# Nanobody mutations at a site on a nuclear transport factor 2 family protein

The target was a nuclear transport factor 2 family protein from Flavobacteriaceae, possibly one domain of the full protein.

Target sequence: MLSTVLLLAVLACKESNEIDFDKEKQAILKLHKAQRDYHFDKDSIAFANQLSNQFISVNKGEIKKPERSHTISRYHNYFSSVEFLKWDDISDPVIRFSNDGSMAYTIVDKIVEVSNKAIEGSLSKDKTHFAWTAIYKKYGNEWKIDCVTSTNKPVKD

Its site comprised two stretches, the polar and charged run from D41 to A46 and a helical face bearing R68, S69, I72, S73, H76, N77 and S80. The binder was a nanobody (VHH).

Starting sequence: QVQLVESGGGLVQAGDSLRLSCAASGRTDIIAFMAWFRQAPGKEREFVAAIFWGGDSTYYADSVRGRFTISKDNAKNTVNLRMNSLKSEDTAIYYCAALVSSKLSLARRPEAYNYWGQGTQVTVSS

Co-folded model of the target and the binder:
């Protein structure tokens, strides 16, 4: 009876809580694709809304836990300083899930090209190859980005 | 939902300064940009200046850059427009407007703005 109840509870939890990983993959992919729109539309609040309250940024040997207001201000300033020519996946992102579906990670291979208007009015273009890991955590029914570890290199062709 | 009330318009001489104010009330937590637009008789409503509510970033039409300054007080939910070196071509009805989207591409577009004040007349005589 106790062993049967434990087995039934495990099976019932699995059956009643069975995760549709194809549906969850499409949810992550939707968030991933929306990030491009937020860059081209320069939508700093929409971008910040994908981040959890525990968001950690790791880049160039630094670990940061920015407040939401700081993230919004920083991305607004960045968006106002450039025009995006490219913000494109080089390949489809890798998407992997924890066995219990509570966490996911993406591996992203991205090419970013921006132009800046110099003080003298001449255009400056920069193309950067980014590769990052984004860690997502599910909060209730919503996926949020909990951590991004990002690397990059300039593209000089 | 969001109400906007302008004040500070009037009749001034060319070269004078004037300060407009706009008080926002209601659901002010949803505001991403506050802006000033103006409309002269027989002309379309045109962008003057905008300020991002989540920071200090400001944006100006070329015709006013260096002469006008937009500023805000988040605690009082007010935005101000200090207008210096006024010219006769600055004569217009000035409107305060609020945009709930943080899309910077929309900040200069009057058709994107969600809430509008009643307008205040500024007349610059030579």
């Amino acid at each position: 009876m106790l062993s049967t109840v434990l087995l039934l509870a495990v099976l019932a939890c699995k059956e009643s809580n069975e995760i549709d990983f194809d549906k969850e993959k499409q949810a992550i992919l939707k968030l991933h694709k929306a990030q491009r729109d937020y860059h081209f539309d320069k939508d700093s609040i929409a971008f910040a809304n994908q981040l959890s309250n525990q968001f950690i940024s790791v880049n160039k040997g630094e670990i940061k836990k920015p407040e939401r207001s700081h993230t919004i201000s920083r991305y607004h300033n960045y968006f106002s300083s450039v025009e995006f020519l490219k913000w494109d996946d080089i390949s489809d992102p890798v998407i992997r899930f924890s066995n219990d579906g509570s966490m996911a990670y993406t591996i992203v291979d991205k090419i970013v090209e921006v132009s800046n208007k110099a003080i003298e009015g001449s255009l400056s273009k920069d193309k950067t190859h980014f590769a990052w890991t984004a860690i997502y955590k599910k909060y209730g029914n919503e996926w949020k980005i909990d951590c991004v570890t990002s690397t990059n290199k300039p593209v000089k062709d | 939902q969001v109400q906007l009330v302008e004040s500070g318009g009037g009749l001034v001489q060319a070269g004078d300064s004037l300060r407009l104010s706009c008080a926002a009330s209601g659901r002010t937590d949803i505001i991403a940009f506050m802006a000033w637009f103006r409309q002269a008789p027989g002309k379309e409503r045109e962008f003057v200046a905008a300020i991002f509510w989540g920071g200090d970033s400001t944006y100006y039409a070329d015709s006013v850059r260096g002469r006008f300054t937009i500023s805000k007080d988040n605690a009082k939910n007010t935005v101000n427009l200090r207008m210096n070196s006024l010219k006769s071509e600055d004569t217009a009805i000035y409107y305060c407007a609020a945009l709930v989207s943080s899309k910077l591409s929309l900040a200069r577009r009057p058709e994107a703005y969600n809430y509008w004040g009643q307008g205040t007349q500024v007349t610059v005589s030579s």

Residues are numbered sequentially along each chain, without an antibody numbering scheme. Every structure and binding outcome described here was computed rather than measured.

In the starting model, nanobody residues F33 (CDR1) and F52, S57 and Y59 (CDR2) met the helical face, while S102, K103 and L104 (CDR3) lay along target D41 to I45. Each mutant was made from, and compared with, the parent sequence, meaning the best design up to that point.

## 1. F52L

F52L, in CDR2, made the modelled interaction much weaker. The phenylalanine had rested against target I72 and H76, whereas the leucine met target F21 in a different binding pose. The smaller, non-aromatic side chain probably could not hold the original arrangement. The parent sequence was retained.

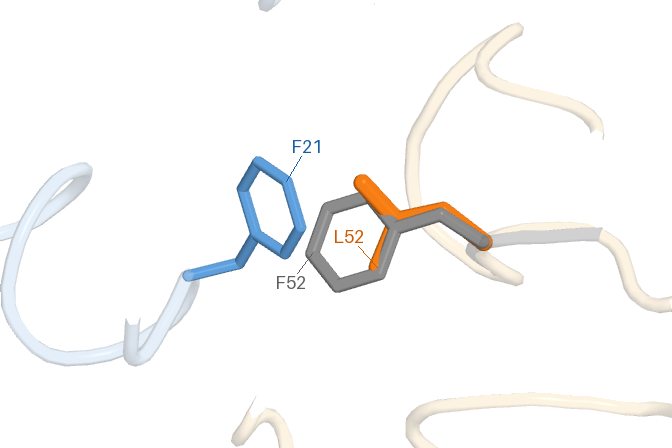
F52L near target F21, with the old binder laid onto the new pose; the old side chain is gray, the new one orange and the target's residues blue. The close-ups each come from a single predicted structure, whose polar contacts are dashed; the text follows the consensus of the predictions, so the two can differ.

## 2. S102P

S102P, in CDR3, produced a large predicted loss and was dropped. The serine had hydrogen-bonded to target D43 and the backbone of S44 and I45, and had also packed against I45. The mutant could not be placed reliably on the target. Proline has neither a hydroxyl nor a backbone NH and restricts loop shape, any of which could have disrupted this network.

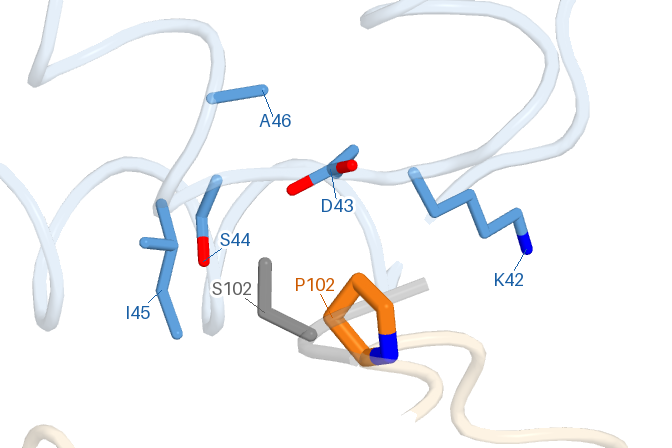
S102P with target K42, D43, S44, I45 and A46.

## 3. F52L/S105I

For F52L/S105I, the predicted effect was strongly negative, and neither mutation was kept. Nanobody F52 had contacted target I72 and H76, and S105 in CDR3 had grazed target D41, but the mutant yielded no dependable pose. Because F52L had been damaging alone, the contribution of S105I could not be judged.

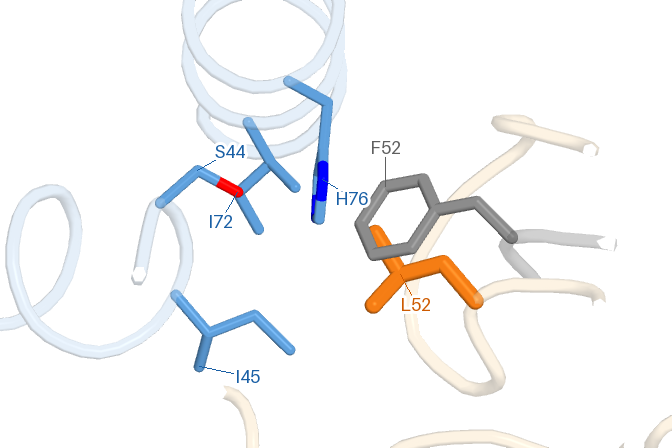
F52L with target S44, I45, I72 and H76.

## 4. I31L/S101T

I31L/S101T gave a predicted gain and became the parent sequence. Nanobody position 31, in CDR1, had no consistent target contact with either side chain. In CDR3, S101 had also lacked one, while T101 lightly brushed target D43. The branched threonine may have steadied the loop beside S102, but so marginal a contact explained little, and this mutant did not separate the two mutations.

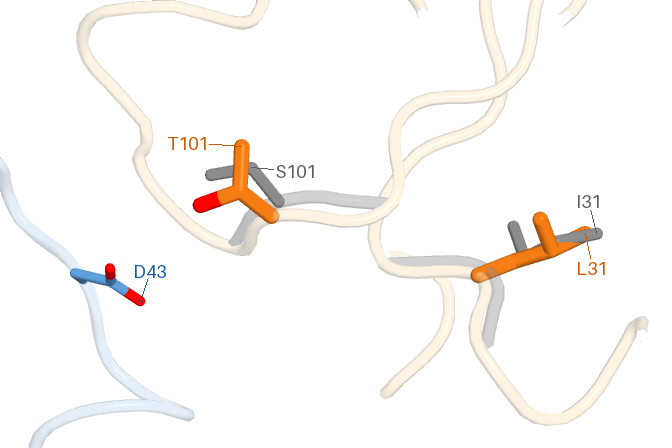
S101T and I31L with target D43.

## 5. S105G

With S105G, the modelled interaction grew stronger, and the mutation was carried forward. The serine had only grazed target D41, and the glycine made no lasting contact, so the contacts did not explain the result. Glycine allows backbone angles that other residues disfavor, which may have helped CDR3 settle against the target.

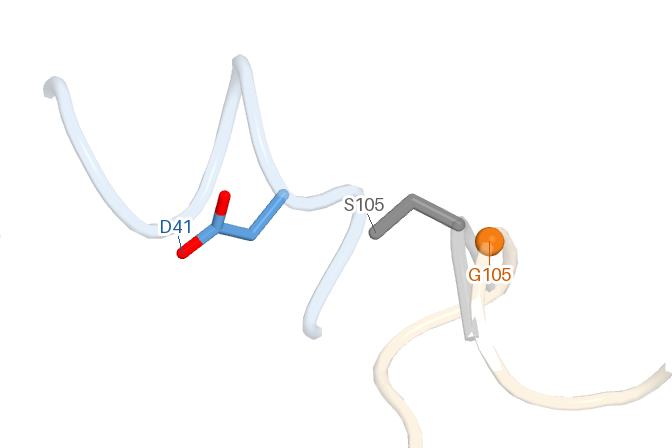
S105G with target D41.

## 6. F33Y

F33Y, in CDR1, had a negative predicted effect and was not retained. The phenylalanine had packed against target H76, whereas the tyrosine hydrogen-bonded to it. A new hydrogen bond need not be a net benefit, since a buried hydroxyl gives up its bonds to water and needs extra room. Nonpolar packing appeared to suit this position better.

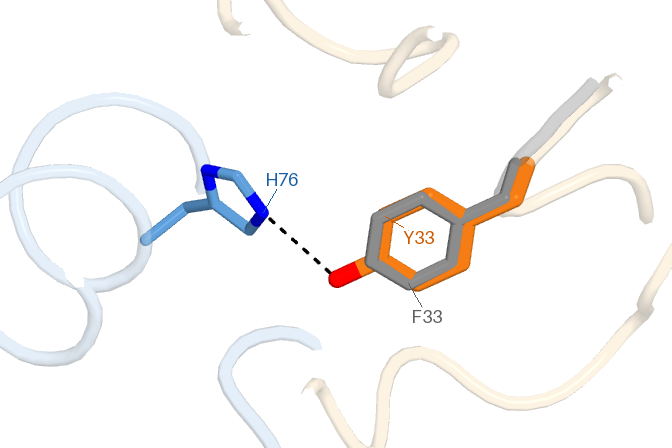
F33Y with target H76.

## 7. L31I

L31I, which restored the starting residue, left the modelled interaction essentially unchanged. Neither side chain contacted the target consistently, and the parent sequence kept L31. This indifference suggested that S101T accounted for the predicted gain in mutant 4, although S105G had been added in the meantime.

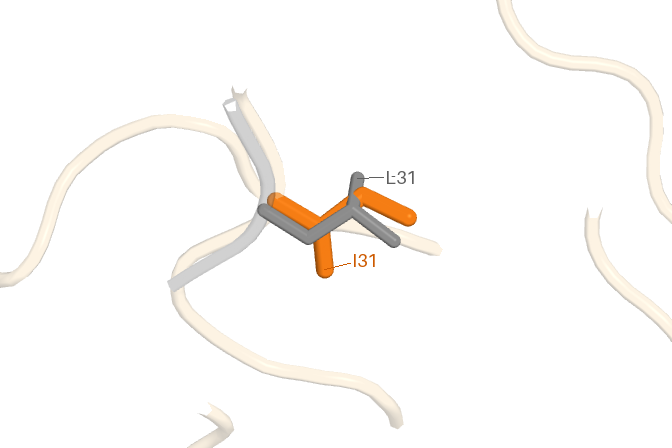
L31I, with no target residue close enough to be drawn.

## 8. K103Q/L104F

The CDR3 pair K103Q/L104F led to a large predicted loss and was discarded. Q103 lay against target D41 and D43, as the lysine had. F104 preserved the leucine's backbone hydrogen bond to target K42 and its packing on K42 and S80, and also reached H76.

The contacts alone therefore did not explain the outcome. Removing a positive charge beside two aspartates may have been costly, or the larger ring may have crowded H76, but the two effects could not be separated.

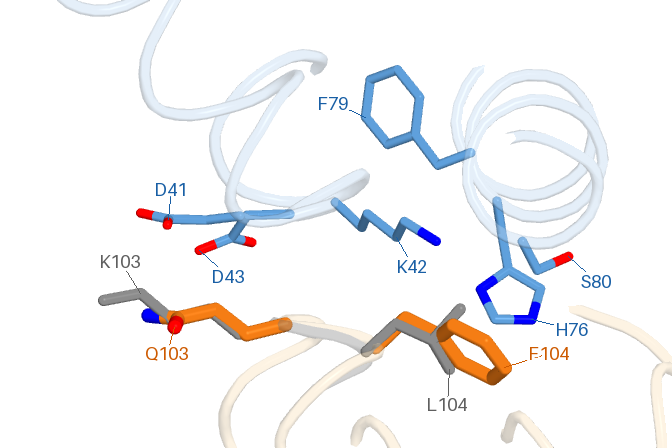
L104F and K103Q with target D41, K42, D43, H76, F79 and S80.

## 9. G54N

For G54N, in CDR2, the predicted effect was neutral, and the parent sequence stayed as it was. The glycine had made only glancing contact with target S69 and S73, while the asparagine packed against I72. There was evidently room for a side chain, but a small polar amide probably gained little from an isoleucine surface.

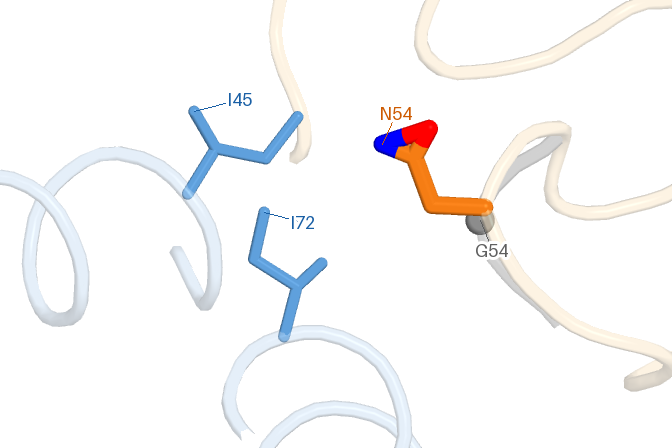
G54N with target I45 and I72.

## 10. F52L/G54Y

Under F52L/G54Y, the modelled interaction weakened sharply, and both mutations were set aside. Y54 packed against target S69 and I72, going beyond the glycine's light contacts. L52 still met target H76 but lost the phenylalanine's contact with I72. F52L was the likelier cause, given mutant 1, and the value of tyrosine alone remained unknown.

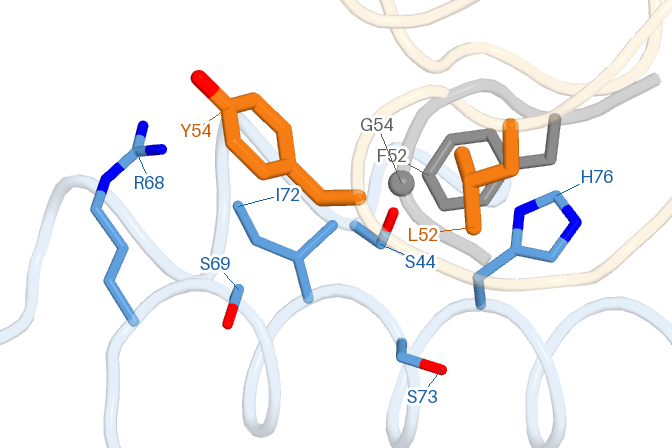
F52L and G54Y with target S44, R68, S69, I72, S73 and H76.

## 11. G54F

G54F had a positive predicted effect and entered the parent sequence. Where the glycine had just skimmed target S69 and S73, the phenylalanine packed against both, as well as I45 and I72. Its ring thus linked the two stretches of the site. Covering two isoleucines with a broad nonpolar side chain plausibly supplied what asparagine had not.

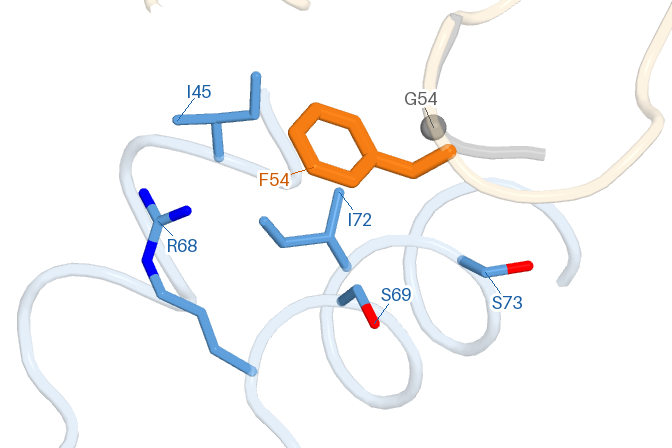
G54F with target I45, R68, S69, I72 and S73.

## 12. F54E/L104F

F54E/L104F resulted in a large predicted loss, so the parent sequence stood. The glutamate kept only target I72 among the partners of F54, and placed a charge against that nonpolar side chain. F104 again added target H76 to the leucine's contacts with K42 and S80. Either mutation could have been responsible. L104F had appeared in two unfavorable pairs but was never tested alone.

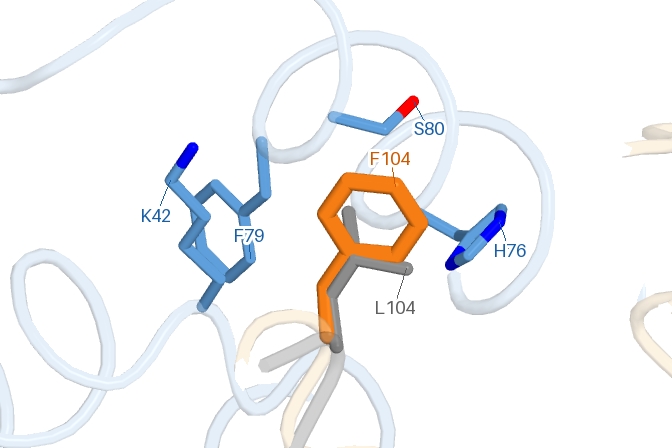
L104F with target K42, H76, F79 and S80.

## 13. S102Y

S102Y weakened the modelled interaction greatly and was not adopted. The serine's hydrogen bonds to target D43, S44 and I45 gave way to a model with no trustworthy pose. Tyrosine also carries a hydroxyl, but at the end of a bulky ring, probably too far out to serve a network so close to the target backbone.

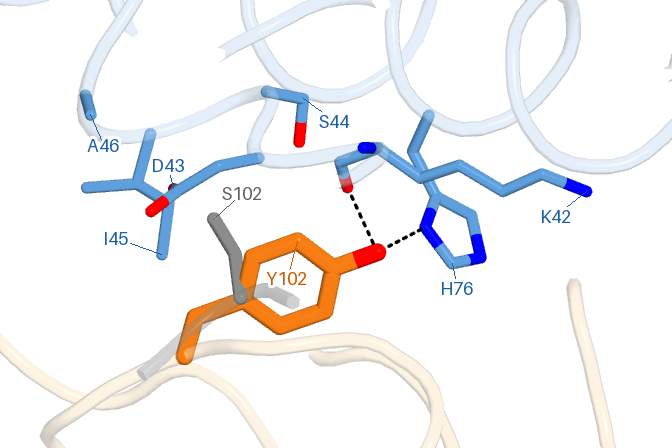
S102Y with target K42, D43, S44, I45, A46 and H76.

## 14. F52Y

The predicted effect of F52Y was strongly negative, and F52 was kept. The tyrosine maintained packing against target I72 and H76 and added a hydrogen bond to S44, so no lost contact accounted for the result. Its hydroxyl may have crowded the segment around S44, which nanobody S102 also engaged. Together with F52L, this suggested a space closely matched to phenylalanine.

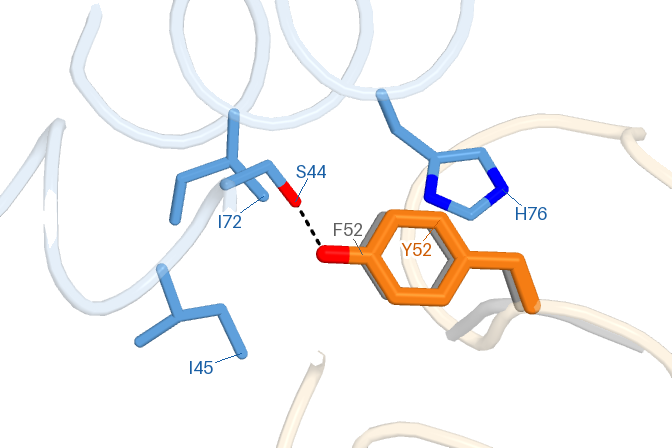
F52Y with target S44, I45, I72 and H76.

## 15. S102H

S102H brought a large predicted loss and was rejected. No reliable pose was found, so nothing could be seen replacing the serine's bonds to target D43, S44 and I45. Histidine can donate and accept hydrogen bonds, but its ring was probably too large. The results for proline, tyrosine and histidine all fitted a need for a small polar residue.

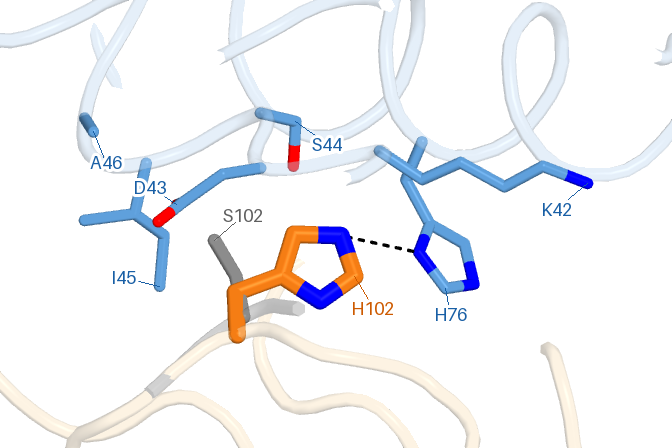
S102H with target K42, D43, S44, I45, A46 and H76.

## Best design and preferences of the target

The best design was mutant 11, carrying I31L/G54F/S101T/S105G. Its interface was modelled with confidence, and it showed a large predicted gain over the starting nanobody.

Final sequence: QVQLVESGGGLVQAGDSLRLSCAASGRTDILAFMAWFRQAPGKEREFVAAIFWFGDSTYYADSVRGRFTISKDNAKNTVNLRMNSLKSEDTAIYYCAALVTSKLGLARRPEAYNYWGQGTQVTVSS

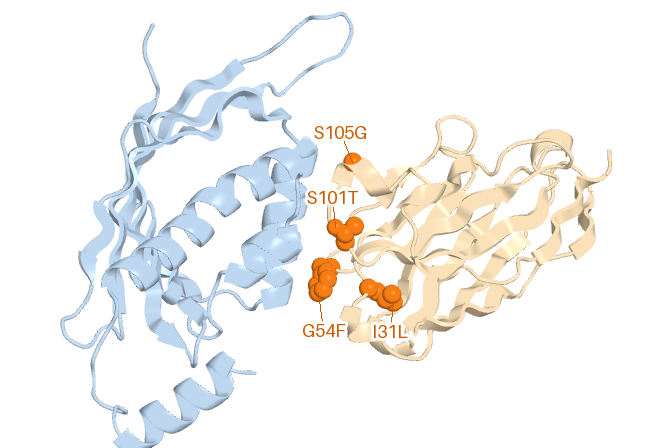
The whole final complex, with the target in pale blue, the binder in pale orange and the side chains that differ from the start as orange spheres.

On the helical face, the predictions favored nonpolar aromatic rings: nanobody F33 against target H76, F52 against I72 and H76, and F54 across I45, S69, I72 and S73. Nanobody S57 and Y59 hydrogen-bonded to target N77 and H76, respectively, but were never varied.

Along target D41 to I45, the predictions favored a small hydroxyl-bearing residue at nanobody position 102, with threonine probably helpful at 101 and glycine preferred at 105. K103, beside target D41 and D43, and L104, against K42 and S80, remained the safer choices, although their replacements were tested only in pairs.

The predictions argued against tyrosine at nanobody position 33 or 52, leucine at 52, and proline or bulky rings at 102. For this target, they favored covering the isoleucines with a nonpolar ring while leaving the close fit around H76 and the serine hydrogen-bond network undisturbed.